Interviewer: The target is a PilT protein domain protein from Actinomycetes: MSGYVLDDLALSAGLAGTGSEHHRRELSRLLRGAIDGGPALDVPALCLAEATAARPAIAGHLADIIAVAPAGAIDICGLTRTGYLGTLRSHNPHLDWPASHAAMLALATGLPVLTVDSDRYGGVPVNVLSL

The starting antibody Fv, with heavy (HC) and light (LC) chains each numbered sequentially, is: VH: QVQLTESGPGLVAPSQSLSITCTVSGFSLTKYQVHWVRQPPGKGLEWLVVIRYDGITRYNSALKSRLSISKDNSKSQVFLKMNSLQTDDTAMYYCARGAYMLYWGQGTTLTVSS VL: DIELTQSPATLSVTPGDSVSLSCRASQSVLFMLHWYQQKSHESPRLLIKYIEELVSGIPSRFSGSGSGTDFTLSINSVETEDFGMYFCQQGHRLPTTFGGGTKLEIK

Computed backbone of the complex, before any changes:
Amino acid sequence: MSGYVLDDLALSAGLAGTGSEHHRRELSRLLRGAIDGGPALDVPALCLAEATAARPAIAGHLADIIAVAPAGAIDICGLTRTGYLGTLRSHNPHLDWPASHAAMLALATGLPVLTVDSDRYGGVPVNVLSL
Amino acid sequence: QVQLTESGPGLVAPSQSLSITCTVSGFSLTKYQVHWVRQPPGKGLEWLVVIRYDGITRYNSALKSRLSISKDNSKSQVFLKMNSLQTDDTAMYYCARGAYMLYWGQGTTLTVSS
Amino acid sequence: DIELTQSPATLSVTPGDSVSLSCRASQSVLFMLHWYQQKSHESPRLLIKYIEELVSGIPSRFSGSGSGTDFTLSINSVETEDFGMYFCQQGHRLPTTFGGGTKLEIK
């Protein structure tokens, strides 16, 4: 198991031009690592959409990085198993759709979720790491 | 051992088309993207295009109307075509691999001259 | 497009001198700034990736620094093999772009 699920809060904190220096450095380290053959980064599509709605430049920036990254290094993960996604949110009503997508991917892959709000996923049996 | 090798026509007349091939070894085109970069004599480097491992392409917008890139994964070859050549397309043409370009071919010279 | 401006255009030095080459970006390139050396009739050679990470096999007299839009390549005690062209490259946005280069030449 080698990789992370990046949620919308991690994307925003790490890729925003005015974000925390710590968050920018840590996401930079992860992106460089993934490009160089280290742990992969899975970005739930709903998390990218949420982060992009708040800051439109994020989608273009990430797309350009992905365009030059090797296969499997950084993936935007589309919606599959939407019934399961809905059921997960029904049982965990505090999750918004981006968090539900990240949780579903983490459950399916066994990968930890990287976020800036580790309490977001309370009650869901996923590993959560702070960015 | 990662290698990239360019081959092309050398001399081409204006208005004709360039076709050049990058043959790769030591890695799979299903894993890594390949770029084309050119360098006019005595000048700097200009990025042209990338083809991703999955076949998606991204072009330098200034040139995209004249550029076409494709590949054959099984032959380990990447193909660049450029149409409507002019004398200012005279350059060394390189293929390279990576987000930062650690591996470069030796280059192939294109001269566009009557 | 992100423009990279390198200065000076030419740097004339004696072997043993220490030098710094500047690369300035028209907008932030975050961590995606790389440095290349190119000798006459050769392909570019990657020296430094990600602002400051020395590539395996590159002598430790090379180093990089900077952040955001302002970057420096430093060569501590230039050797005769170091003369040639130096380019910076940004990989933050496509089209990826290169600086115009700094020529390091013998005085």

Designer: Every structure and outcome here is a model's prediction, not a measurement.

Interviewer: Would a mutant with HC Y53H and LC L30E outcompete the starting design?

Designer: Yes, it is predicted to, and it becomes the running best. In CDR-H2, HC Y53 rests against target P70 and A71, while the smaller histidine keeps only A71. LC position 30 has no steady contact either way, so the contacts don't explain the gain.

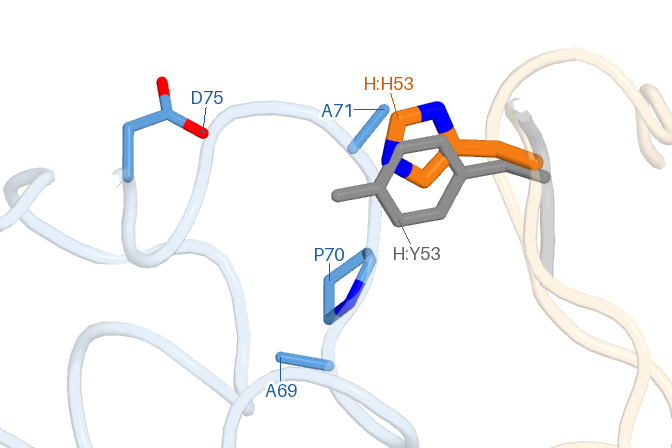
HC Y53H near target A69, P70 and A71, with the old side chain gray, the new one orange and the target blue. Each close-up shows one of several predicted models, with close polar atoms joined by dashes; the text goes by what most predictions agree on, which may be fewer bonds.

Interviewer: Say we engineer in HC R58D and LC Y50F. Gain, loss or no real change?

Designer: A large predicted loss, with no reliable binding pose. HC R58 forms a salt bridge with target D64, which aspartate could repel. LC Y50, in CDR-L2, lies against target R32 and D36 and hydrogen-bonds to D36, but phenylalanine lacks the hydroxyl for that. Either mutation could be responsible.

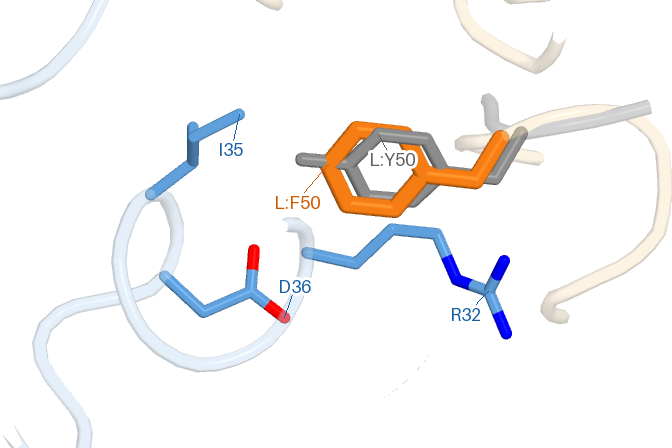
LC Y50F beside target R32, I35 and D36.

Interviewer: Is the mutant with HC H35I and LC M32F a poorer binder than the running best?

Designer: Yes, far poorer in the prediction, and the model cannot place it with confidence. In the running best, HC H35 sits against target V68 and LC M32 grazes target I35. Isoleucine's branching or phenylalanine's rigid ring may fit this hydrophobic patch badly.

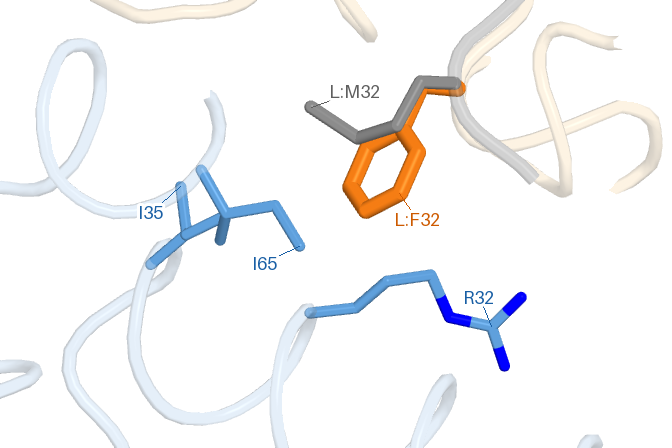
LC M32F beside target R32, I35 and I65.

Interviewer: Do HC Q33N and LC L33F favour binding or disfavour it?

Designer: The model says they favour it, and both carry forward. In CDR-H1, HC Q33 touches target V68 and hydrogen-bonds to its backbone. The shorter asparagine bonds to the backbone of target A67, V68 and A69, so its amide seems well placed where helix turns to loop. Elsewhere, HC H53 gains target P70 and LC M32 settles against target I35. LC position 33 makes no steady contact, but could contribute indirectly.

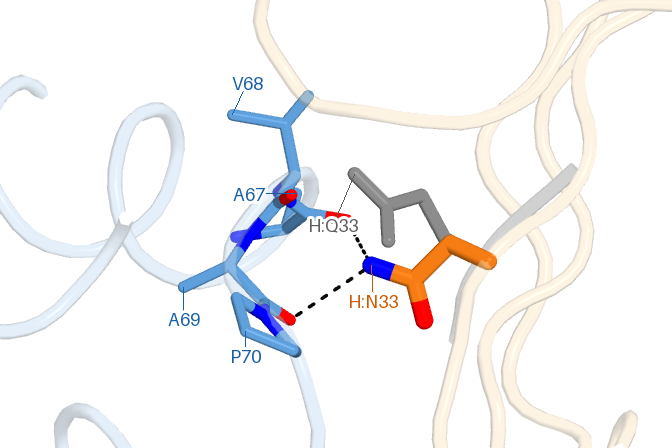
HC Q33N beside target A67, V68, A69 and P70.

Interviewer: Would adding HC R58Y and LC G91S outcompete the running best?

Designer: Yes, it is expected to, making this the new running best. HC Y58 gives up the salt bridge to target D64 and just brushes A67. LC S91 lightly touches target V68, where glycine had no steady contact.

Around them, LC E52 gains a salt bridge to target R32, LC E30 meets target H61, and LC L94 meets target V68. Lost are LC R93's contact with target H61, LC L94's backbone bond to target D64, and HC R52's bond to the target I66 backbone. The gain may come from this wider resettling, and HC R58's salt bridge appears dispensable.

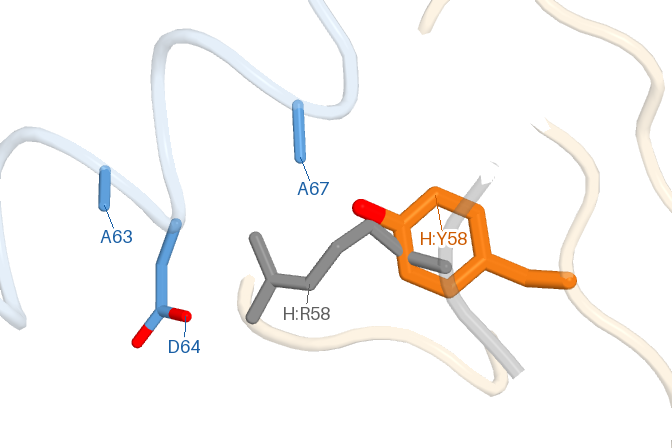
HC R58Y near target A63, D64 and A67.

Interviewer: Suppose we introduce LC Y50D and LC R93Y. Does binding change?

Designer: Predicted binding falls sharply, and no dependable pose emerges. Aspartate replaces LC Y50's hydrogen-bonding ring with a negative charge near target D36. In CDR-L3, tyrosine cannot reproduce LC R93's salt bridge to target D64. Both plausibly suit these acidic residues less well.

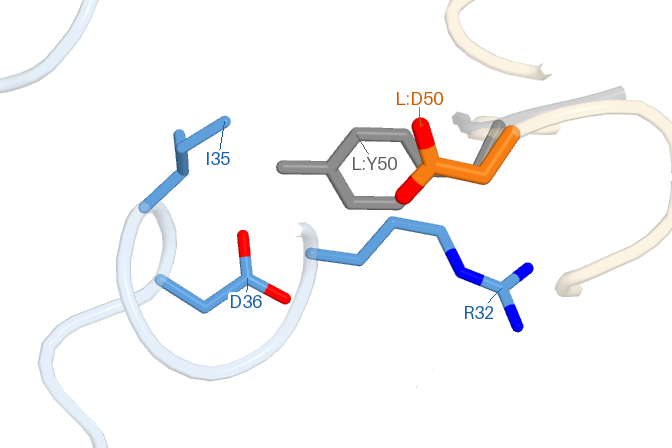
LC Y50D beside target R32, I35 and D36.

Interviewer: Is the mutant with LC K49R and LC Y50L a poorer binder?

Designer: Yes, much poorer by prediction, and its placement is uncertain. LC K49, a framework residue, forms a salt bridge with target D36. Arginine keeps the charge but is bulkier, and leucine cannot supply LC Y50's hydrogen bond to the same aspartate. Both partners change at once, so their effects can't be separated.

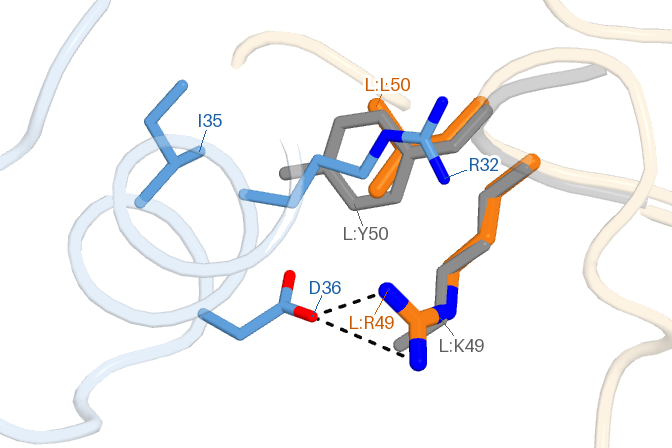
LC K49R and LC Y50L beside target R32, I35 and D36.

Interviewer: Do HC R52K and LC F31Y help binding or hinder it?

Designer: They hinder it greatly in the model. Lysine keeps HC R52's hydrogen bond to the target A67 backbone but loses the packing there. In CDR-L1, LC F31 lies across target S28, L31 and R32, whereas tyrosine retains only R32, perhaps because its hydroxyl doesn't fit. LC E52's salt bridge to target R32 also disappears.

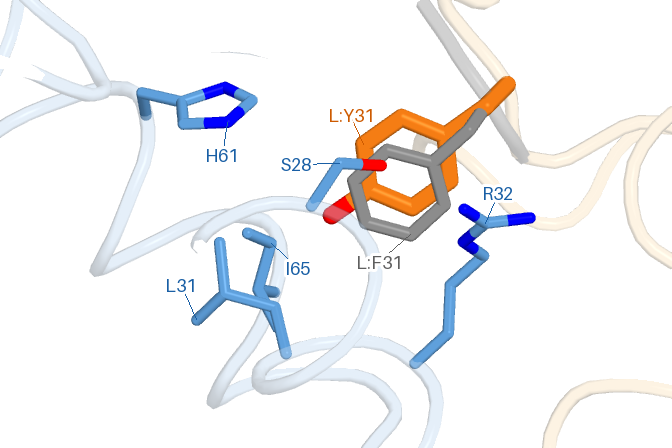
LC F31Y with target S28, L31, R32, H61 and I65.

Interviewer: Would the mutant with HC K31R and LC L94I outcompete the running best?

Designer: No, it is predicted to lose. HC position 31 keeps its bond to target A71, which runs backbone to backbone. LC L94 packs against target V68, but isoleucine only skims A67. Branching closer to the backbone may cost it that reach, and HC R52's regained bond to the target I66 backbone doesn't make up the difference.

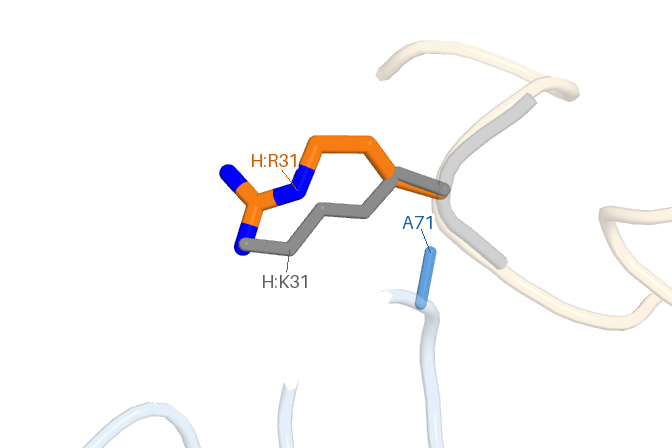
HC K31R beside target A71.

Interviewer: Say we put in LC M32I and LC R93V. Gain, loss or neither?

Designer: A large computed loss. LC position 32 shifts from target I35 to I65, and valine trades LC R93's salt bridge to target D64 for a faint touch. LC L94 also loses target V68. The HC adds contacts with target I66 and A71, but these apparently cannot offset the LC's losses.

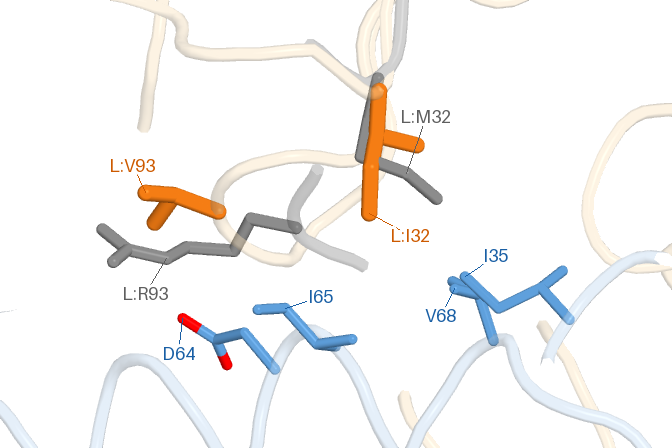
LC M32I and LC R93V with target I35, D64, I65 and V68.

Interviewer: Does the mutant with HC Y100F and LC F31S bind more poorly?

Designer: Yes, it is expected to be far poorer, and the model finds no convincing arrangement. In CDR-H3, HC Y100 leans on target D36 and hydrogen-bonds to it, a bond phenylalanine cannot make. Serine is probably too small to cover target S28, L31 and R32 as LC F31 does.

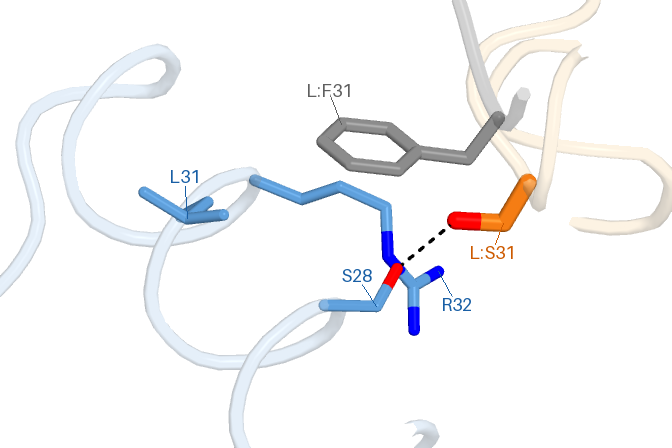
LC F31S beside target S28, L31 and R32.

Interviewer: And does HC Y100F with LC M32L favour or disfavour binding?

Designer: The prediction strongly disfavours it. HC F100 still rests on target D36, but without the hydrogen bond. Leucine only grazes target I35 and V68, where LC M32 packs against I35, and HC R52 loses its bond to the target A67 backbone. The missing hydroxyl is a suspect, though so is the looser packing.

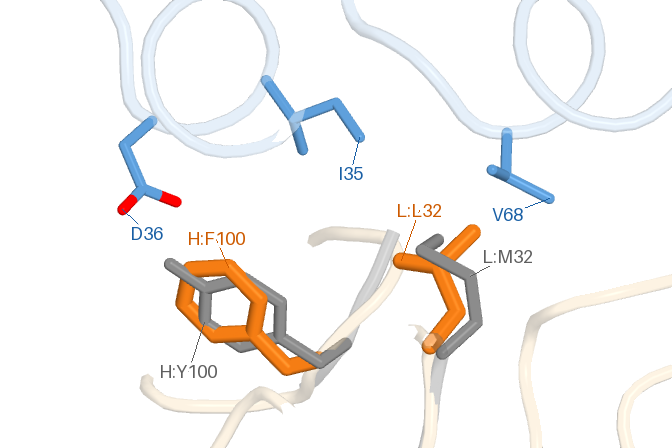
HC Y100F and LC M32L with target I35, D36 and V68.

Interviewer: Could the mutant with HC Y100S and LC L94V beat the running best?

Designer: No, it is modelled to lose by a wide margin. Serine has a hydroxyl but seems too short for target D36, and only brushes I35 and V68. Valine loses LC L94's hold on target V68. HC A99 loses V68 too, and HC N33 its bond to target A69, despite new contacts elsewhere with target P70 and I65.

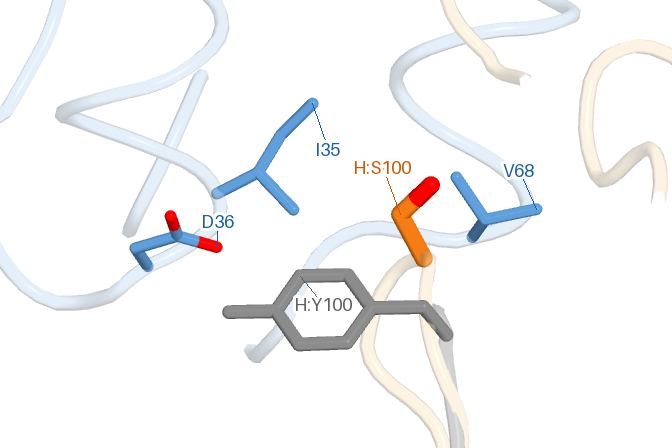
HC Y100S near target I35, D36 and V68.

Interviewer: Say we engineer in LC Y50N and LC S91L. What happens to binding?

Designer: It is predicted to drop steeply. Asparagine keeps LC Y50's contact with target R32 but loses D36, suggesting polarity without reach is not enough. LC L91 presses more fully on target V68 than serine does, but LC L94 loses that residue, perhaps displaced. LC E52's salt bridge to target R32 goes too, and gains at target H61, I66 and A67 don't compensate.

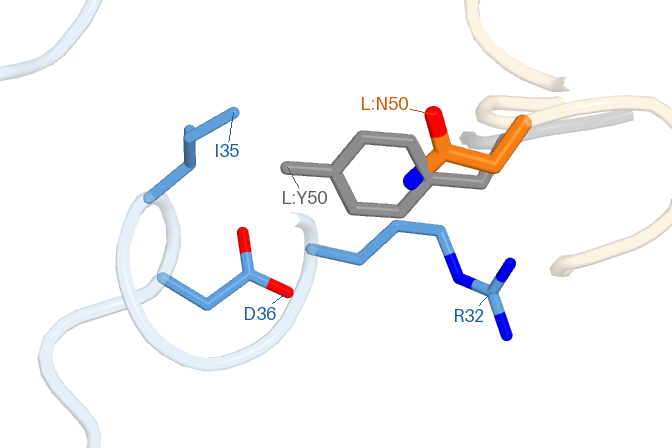
LC Y50N beside target R32, I35 and D36.

Interviewer: Is the mutant with LC Y50D and LC L94V a poorer binder?

Designer: Yes, far poorer as computed, with no trustworthy pose. Aspartate again removes LC Y50's ring and risks repelling target D36, while valine may fall short of target V68, which LC L94 reaches.

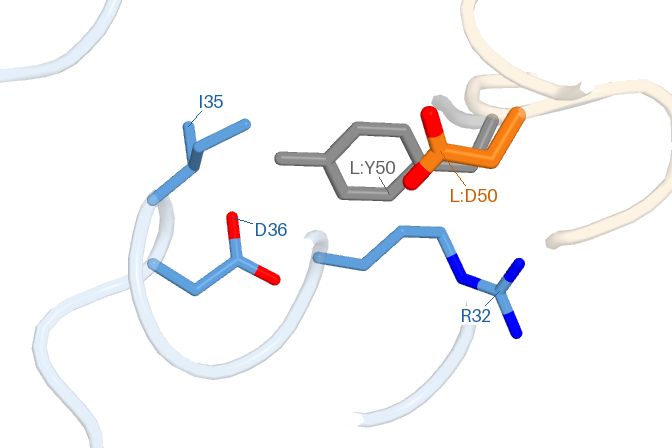
LC Y50D near target R32, I35 and D36.

Interviewer: Which design is best overall?

Designer: The one carrying HC Q33N, Y53H and R58Y with LC L30E, L33F and G91S. It is predicted to bind far better than the start, with a confidently modelled interface: VH: QVQLTESGPGLVAPSQSLSITCTVSGFSLTKYNVHWVRQPPGKGLEWLVVIRHDGITYYNSALKSRLSISKDNSKSQVFLKMNSLQTDDTAMYYCARGAYMLYWGQGTTLTVSS VL: DIELTQSPATLSVTPGDSVSLSCRASQSVEFMFHWYQQKSHESPRLLIKYIEELVSGIPSRFSGSGSGTDFTLSINSVETEDFGMYFCQQSHRLPTTFGGGTKLEIK

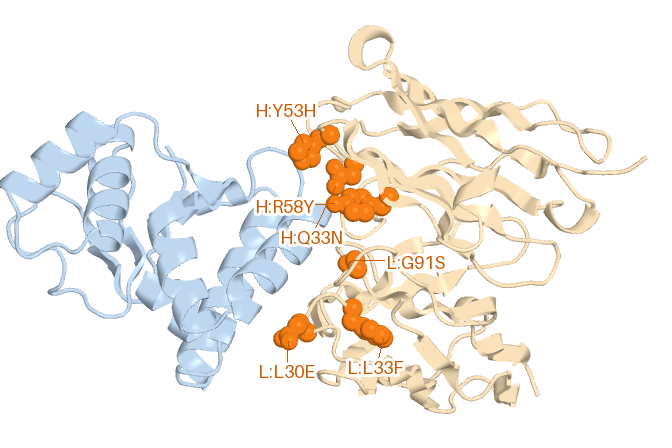
The final complex, with the target pale blue, the binder pale orange and side chains that differ from the start as orange spheres.

Interviewer: What does this target want from a binder?

Designer: Every mutant changes two residues, so single-position preferences are inferences. The predictions favour surrounding target D36 with tyrosines at HC 100 and LC 50 and a lysine at LC 49. They favour glutamates at LC 52 and 53 facing target R32, and arginine at LC 93 facing target D64.

For packing, they favour LC F31 across target S28, L31 and R32, flexible LC M32 on target I35, and LC L94 with HC A99 on target V68. Along target A67 to A71, they favour backbone hydrogen bonds from HC N33, R52 and K31, with HC Y32 and H53 against target P70.

They argue against removing either tyrosine's hydroxyl or reach, putting negative charge at LC 50, or dropping the charge at LC 93. Even conservative swaps at LC 31, 32 and 94 appear only in mutants predicted to bind worse.